# An antibody Fv against an ArsR family regulator

The target is an ArsR family transcriptional regulator from Enterococcus: MDKKTLTSFRECIPVFQALLDPHRQDIVALLSEKGRLTVKEIVAASPLSRSAISHHLQTLKTVGIVSATKIGTEQFYQLHLTDATKQLKLLVANLEEELEL

The starting Fv, numbered sequentially along each chain: VH: EVQLQESGPSLVKPSQTLSLTCSVTGVSNRLKFYNWIRKFPGNKFEYMGYILDEEIADYNPSLKSRISFTRDTSKNQFYLKLNSVTTEDTATYYCAINSLHIWGAGTTVTVSS VL: DVVMTQSPVSLPVSLGDQASISCRSSQSLNDGGGESSLHWFLQKPGQSPKLLIYKASNRFSGVPDRFSGSGSGTDFTFKISRVEAEDLGVYFCFQRDGDVYTFGGGTKLEIK

Predicted structure:
């Protein structure tokens, strides 16, 4: 494996780690289906406590899978897949280059 | 067979923007790294960066905010712009794909008053 | 930045001789999978650079088997078993660490 390919794989690790948890997968799926939601709305759609949901959202936000937007007095969360998609595209492009050789 | 060809002006005045085109043939629709490299007098090569698609490009930090890459998929072309050139930007400019597997022939650009 | 150092700067040879070129890197280029991210290309006057060897020892498509590469870590060697007139030009090693490629200073292969 070329060194640049290994680097691109390692840069994807935070994204993979954030998505290993089934509860975070469920939050991503919910936001994909519904668009943007408040923490309250996400909690209402989940068996988890508000504090657990807030922790999961912060984990997803730190990695760049979701973003938060304040509208009036309310905090909304939505998918922000640009950074994750970019990292994955780089990894795929590097892997395909090695397969061509 | 993949072929690349650089084109653009051979002479640019200091403080102007250098604009170059790389025309590509024989490449599949798969994602490819499209790179720009330049060779200074004295056989010194400098990597300038790459573009992968319209949203993904990365640049050598040494060129920072002076440089940008774009592409036109319908024409199979990708482009370099280098702002605020000086005589130190005089070089032969090459485009190349992937890990510099295939290179163009290069185009020589002189920056002079 | 990873510094690449080539030697010699100029290598005069007779046709049919073996040629040997050294490249050293300031950091290990090992990839952890048993290969090294060190590559070689040739540029003849007025022509595009041509990749010869990738990952230290693999010949690129269409490259004659008289060209070979070896080495690992920080020390690499490029060899031509029998130099032909078409082999004359300047040979460069290069590597990529992160997003920046760095290049050796070149070795000019020329006739004695």
């Amino acid at each position: 494996m070329d060194k640049k390919t290994l680097t691109s794989f390692r840069e994807c690790i935070p994204v993979f780690q954030a998505l290993l948890d089934p509860h975070r997968q469920d939050i991503v799926a919910l936001l994909s289906e519904k668009g943007r939601l408040t923490v309250k709305e996400i909690v209402a759609a989940s068996p988890l406590s508000r504090s657990a949901i807030s922790h999961h959202l912060q984990t997803l936000k730190t990695v760049g899978i979701v973003s938060a937007t304040k509208i009036g007095t309310e905090q909304f969360y939505q998918l922000h897949l640009t950074d994750a998609t970019k990292q994955l595209k780089l990894l795929v492009a590097n892997l395909e280059e090695e397969l061509e050789l | 067979e993949v072929q690349l060809q650089e084109s653009g002006p051979s002479l640019v005045k200091p403080s102007q923007t250098l604009s170059l085109t790389c025309s590509v043939t024989g490449v599949s629709n798969r994602l490819k790294f499209y790179n720009w490299i330049r060779k200074f007098p004295g056989n010194k090569f400098e990597y300038m960066g790459y573009i992968l698609d319209e949203e993904i490009a990365d640049y050598n930090p040494s060129l920072k905010s002076r440089i940008s890459f774009t592409r036109d998929t319908s024409k199979n072309q990708f482009y370099l712009k280098l702002n605020s050139v000086t005589t130190e930007d005089t070089a032969t400019y090459y485009c190349a794909i992937n890990s510099l597997h295939i290179w163009g022939a290069g185009t020589t650009v002189t920056v002079s008053s | 930045d990873v510094v690449m150092t080539q030697s010699p700067v100029s290598l005069p040879v007779s046709l049919g001789d073996q040629a040997s070129i050294s490249c050293r890197s300031s950091q290990s280029l090992n990839d952890g999978g048993g290969e090294s991210s060190l590559h070689w290309f040739l540029q003849k006057p007025g022509q595009s650079p041509k990749l010869l060897i990738y990952k230290a020892s693999n010949r690129f498509s269409g490259v004659p088997d008289r060209f070979s590469g070896s080495g690992s870590g920080t020390d690499f060697t490029f060899k031509i078993s029998r130099v032909e007139a078409e082999d004359l030009g300047v040979y460069f090693c290069f590597q990529r660490d992160g997003d920046v490629y760095t290049f050796g200073g070149g070795t000019k292969l020329e006739i004695k």

Every structure and every effect on binding here is a model's prediction, untested by any assay.

## CDR-L1 and the target's N-terminus

With tyrosine in place of VL Ser37, predicted affinity stays about where it was. Serine only grazes the target's Asp2 and Lys3, whereas tyrosine lies against Met1 and Asp2 and hydrogen-bonds to their backbone and to Glu98. However, salt bridges from VH Lys32 to the target's Glu100 and from VL Asp97 to its Lys3 disappear, so gains and losses may cancel. The starting design remains the incumbent, the best design so far.

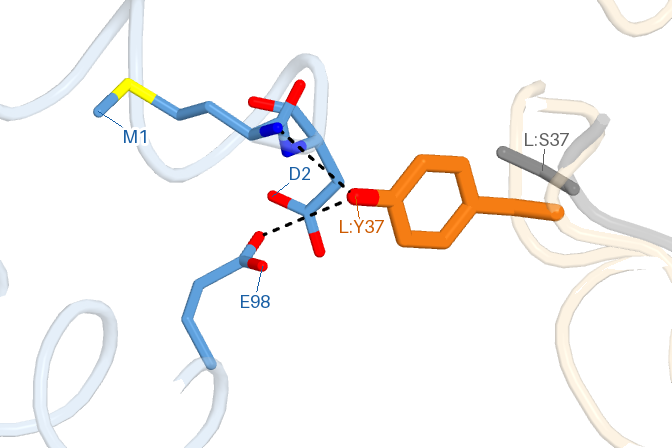
Tyrosine (orange) in place of VL Ser37 (gray, overlaid on the new pose), with the target's Met1, Asp2 and Glu98 in blue. The close-ups each come from a single predicted structure, whose polar contacts are dashed; the text goes by what most predictions agree on, which may be fewer bonds.

The mutant with alanine in place of VL Gly34 is predicted to grip the target more tightly. Glycine makes no stable contact, but alanine rests against the target's Asp2 and Lys3. Nearby, VL Glu35 gains hydrogen bonds to the target's Met1 backbone, and VL Asp31 gains a salt bridge to Arg10. The methyl group plausibly adds packing while steadying the loop. This mutant becomes the incumbent.

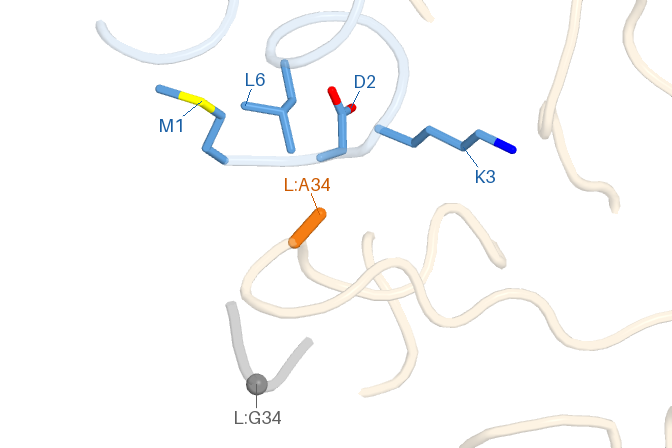
Alanine in place of VL Gly34, with the target's Met1, Asp2, Lys3 and Leu6.

## The VH loops and the target's C-terminal helix

The mutant with glycine in place of VH Glu55 looks, in the model, like a far worse binder than the incumbent. Neither residue at this CDR-H2 position holds a contact with the target, so direct interactions do not explain the drop. Elsewhere, VH Leu31 loses its packing on the target's Lys89 and Ala93, despite a new salt bridge from VH Lys32 to Glu96. Glycine may loosen a loop that positions its neighbours.

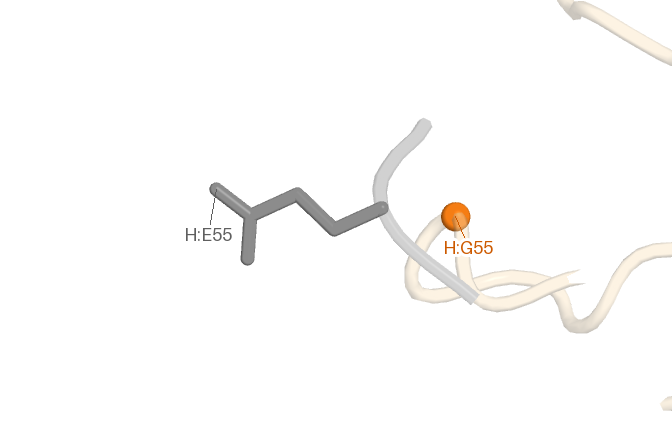
Glycine in place of VH Glu55, with no target residue near enough to draw.

Consider alanine in place of VH Ser99. It makes little difference to predicted binding. This CDR-H3 serine hydrogen-bonds to the target's Lys4 and Glu97. Alanine gives up the side-chain bonds but keeps the backbone bond to Glu97 and packs against that residue, which suggests the hydroxyl is dispensable. The incumbent keeps serine.

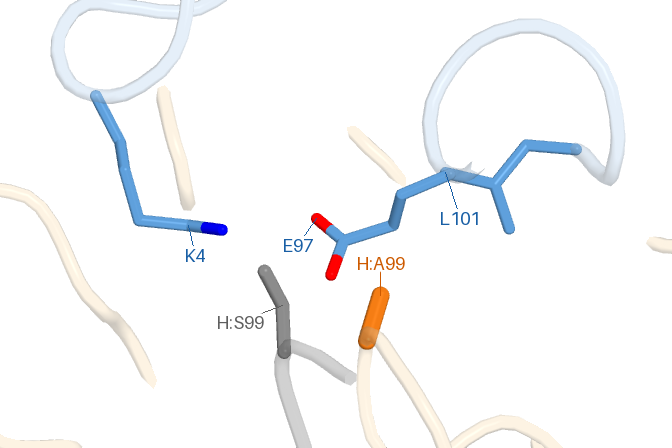
Alanine in place of VH Ser99, with the target's Lys4, Glu97 and Leu101.

In silico, leucine in place of VH Arg30 should leave affinity essentially unaltered. Arginine in this CDR-H1 position leans on the target's Glu96, while leucine finds no lasting partner. VL Asp31 also loses its contacts with the target's Lys3 and Arg10. These interactions apparently contribute little, and the incumbent stands.

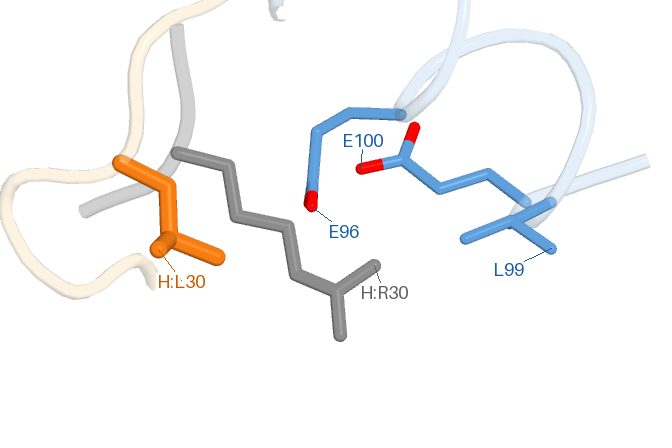
Leucine in place of VH Arg30, with the target's Glu96, Leu99 and Glu100.

With tryptophan in place of VH Phe33 and methionine in place of VL Phe60, predicted affinity falls. Tryptophan retains the phenylalanine's packing on the target's Leu90, Ala93 and Asn94 and adds a hydrogen bond to Asn94. Methionine, in CDR-L2, loses the contact that the ring made with the target's Leu101. Either lost hydrophobic contact or extra bulk against the helix could be responsible, and neither substitution is kept.

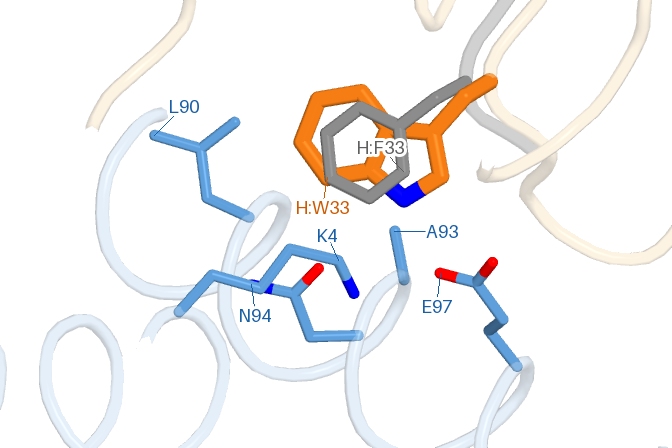
Tryptophan in place of VH Phe33, with the target's Leu90, Ala93 and Asn94.

## Contacts with the charged residues at both ends of the target

The mutant with glutamate in place of VL Asp97 is expected to grip the target about as tightly as the incumbent. Both acids pack against the target's Lys3 from CDR-L3 and form a salt bridge with it. Lysine's flexible side chain can presumably accommodate the extra methylene. Aspartate stays.

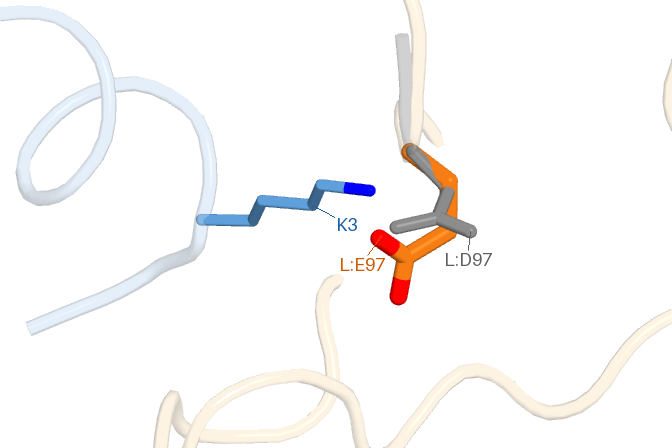
Glutamate in place of VL Asp97, with the target's Lys3.

The mutant with asparagine in place of VH Asp53 looks like a far worse binder in the prediction. This CDR-H2 aspartate forms a salt bridge with the target's Lys89. Asparagine has nearly the same shape without the charge, which points to the charge as important. The mutant cannot be placed reliably on the target, however, so its contacts are unknown and the explanation is tentative. The incumbent is retained.

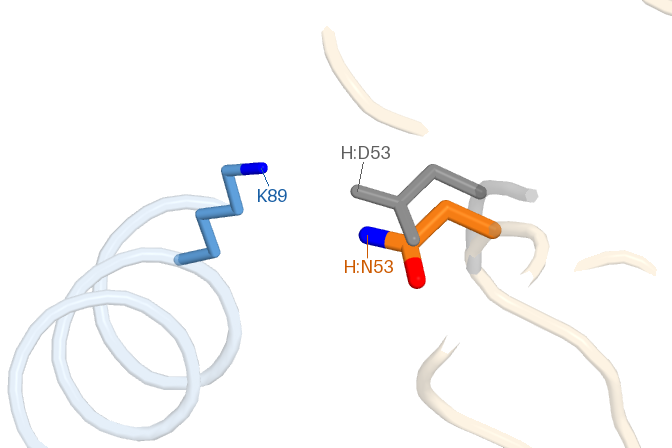
Asparagine in place of VH Asp53, with the target's Lys89.

Consider tyrosine in place of both VH Asn98 and VH His101. The pair hurts predicted binding. In CDR-H3, Asn98 packs on the target's Glu97 and hydrogen-bonds to Glu100, while His101 touches Glu97 and Leu101. The tyrosines keep only packing, on Glu100 and Leu101 respectively. VL Arg96 gains salt bridges to the target's Asp2 and Glu97, apparently without compensating. Two large rings may fit this acidic stretch poorly, and both are dropped.

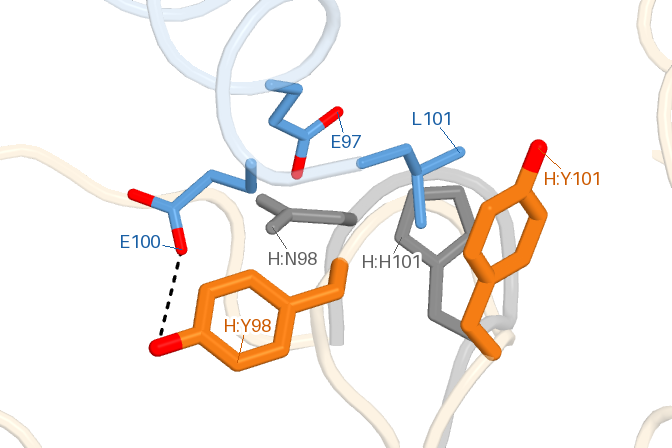
Tyrosine in place of VH Asn98 and VH His101, with the target's Glu97, Glu100 and Leu101.

In silico, lysine in place of VL Tyr101 should not appreciably alter affinity. This CDR-L3 tyrosine merely brushes the target's Lys4, and lysine makes no persistent contact. The position seems peripheral enough to tolerate even a like charge. The incumbent is unchanged.

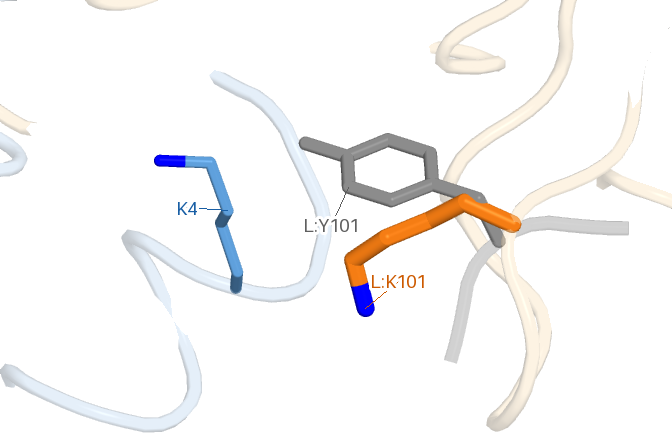
Lysine in place of VL Tyr101, with the target's Lys4.

With tryptophan in place of VH His101, computed affinity holds roughly level. Tryptophan keeps the histidine's contact with the target's Leu101 and loses the one with Glu97. A large ring is therefore tolerated here. That casts suspicion on position 98 in the double tyrosine mutant, although neither tyrosine is tested alone. Histidine remains.

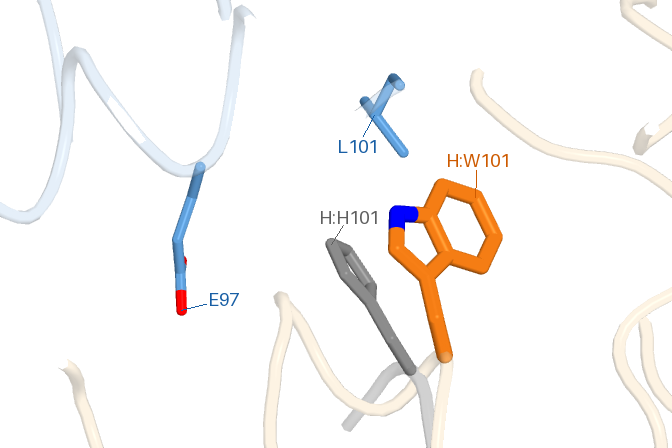
Tryptophan in place of VH His101, with the target's Glu97 and Leu101.

The mutant with glutamine in place of VL Glu35 is predicted to hold the target just about as firmly. Both residues make the same hydrogen bonds to the backbone of the target's Met1, including one from their own backbone. Such bonds need no formal charge, which probably explains why this acid can be neutralized when VH Asp53 cannot. The incumbent keeps glutamate.

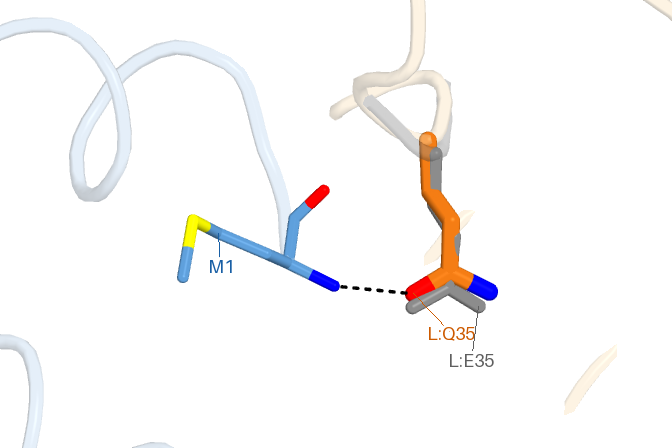
Glutamine in place of VL Glu35, with the target's Met1.

## CDR-H1, CDR-L1 and their neighbours

The mutant with methionine in place of VH Asn29 and aspartate in place of VH Arg30 looks, by prediction, like a better binder than the incumbent. Neither new residue makes a steady contact. Arginine's packing on the target's Glu96 is lost, as are the contacts of VL Asp31 with Lys3 and Arg10 and the bond from VH Ser99 to Lys4. The contacts thus do not account for the gain. Since leucine at position 30 is neutral, simply removing arginine seems insufficient, but neither substitution can be credited alone. Both enter the incumbent.

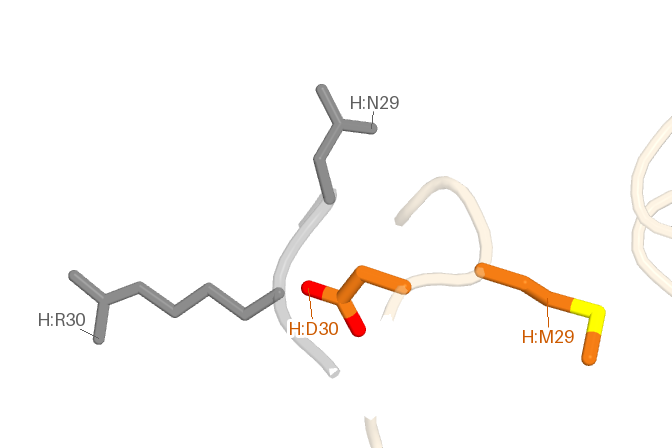
Methionine in place of VH Asn29 and aspartate in place of VH Arg30, with no target residue near enough to draw.

Consider tyrosine in place of VL Asp31. It helps predicted binding. In the current incumbent the aspartate has no stable partner, whereas tyrosine packs against the target's Lys3 and Leu6. VL Lys55 also gains contact with the target's Asp2. An aromatic ring suits both leucine and the hydrocarbon stem of lysine, so added nonpolar contact is a likely reason. This mutant becomes the incumbent.

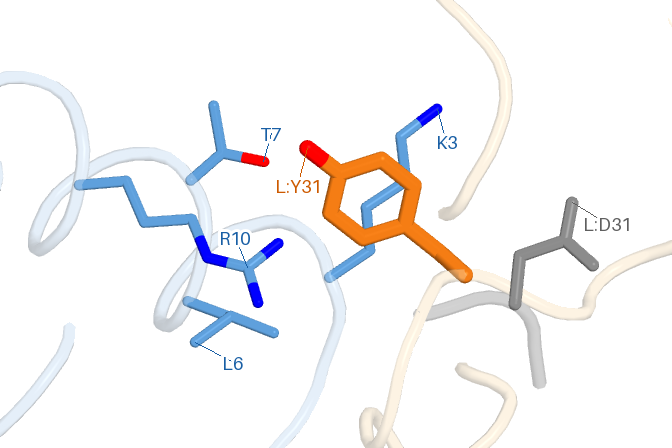
Tyrosine in place of VL Asp31, with the target's Lys3, Leu6, Thr7 and Arg10.

In silico, serine in place of VH Leu31 together with arginine in place of VH Ile56 should lower affinity sharply. Leucine covers the target's Lys89, Val92 and Ala93, while serine only skims Ala93 and Glu96. Isoleucine packs on the target's Lys86, Lys89 and Leu90, and arginine retains just Leu90. VH Leu52 and VH Asp53 also lose their hold on Lys89. Removing hydrophobic cover and adding positive charge near lysines could both contribute, and the pair is discarded.

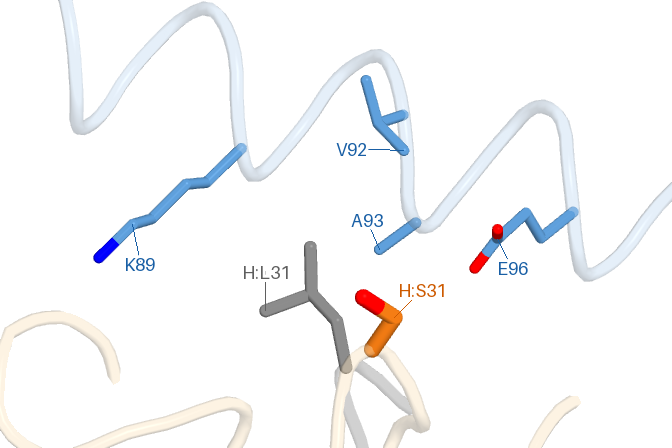
Serine in place of VH Leu31, with the target's Lys89, Val92, Ala93 and Glu96.

With histidine in place of VH Phe33 and phenylalanine in place of VL Tyr54, modelled affinity falls. Histidine hydrogen-bonds to the target's Asn94 and Glu97, but of the packing on Lys4, Leu90, Ala93 and Asn94, only that on Ala93 survives. At framework position 54, phenylalanine still touches the target's Leu101 but lacks the hydroxyl that bonded to its backbone. Either loss could matter, and the incumbent stands.

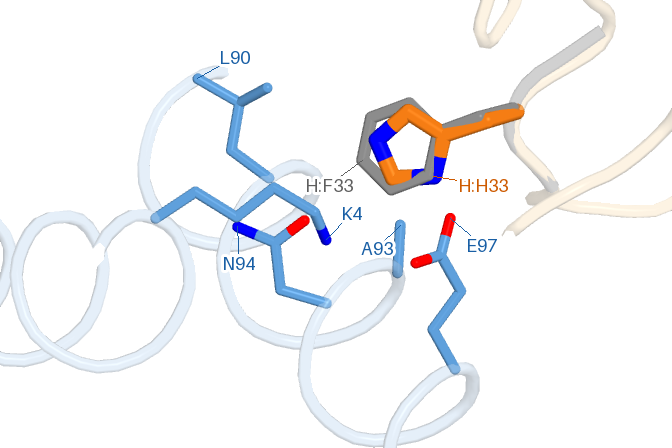
Histidine in place of VH Phe33, with the target's Lys4, Leu90, Ala93, Asn94 and Glu97.

## The interface as a whole

The best design carries VH Met29, VH Asp30, VL Tyr31 and VL Ala34. It is predicted to bind far better than the starting Fv, with moderate confidence in the modelled interface.

Its sequence: VH: EVQLQESGPSLVKPSQTLSLTCSVTGVSMDLKFYNWIRKFPGNKFEYMGYILDEEIADYNPSLKSRISFTRDTSKNQFYLKLNSVTTEDTATYYCAINSLHIWGAGTTVTVSS VL: DVVMTQSPVSLPVSLGDQASISCRSSQSLNYGGAESSLHWFLQKPGQSPKLLIYKASNRFSGVPDRFSGSGSGTDFTFKISRVEAEDLGVYFCFQRDGDVYTFGGGTKLEIK

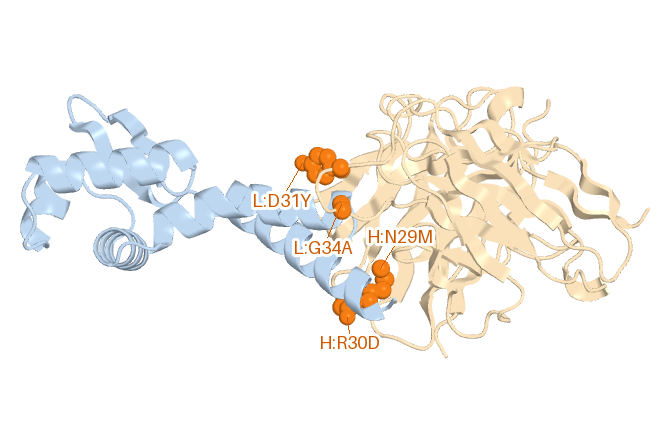
The final complex, with the target pale blue, the binder pale orange and the side chains that differ from the start as orange spheres.

On the target's C-terminal helix, the predictions favor hydrophobic side chains at VH Leu31, Phe33, Leu52 and Ile56, covering the face from Lys86 to Asn94, and a negative charge at VH Asp53 for Lys89. Toward the target's tail, they favor keeping VH Asn98 beside Glu97 and Glu100, and VL Tyr54 and Phe60 around Leu101. Support for most of these choices comes from paired substitutions or from contacts alone.

At the target's N-terminus, they favor packing: alanine at VL 34 against Asp2 and Lys3, and tyrosine at VL 31 against Lys3 and Leu6. They also favor VH Met29 and Asp30 as a pair, for reasons that remain unclear. VL 35, 37, 97 and 101 and VH 99 and 101 each tolerate a substitution.

The changes to avoid, on these predictions, are neutralizing VH Asp53, putting glycine at VH 55, crowding CDR-H3 with two tyrosines, and trading hydrophobic cover of the helix for polar or positive side chains.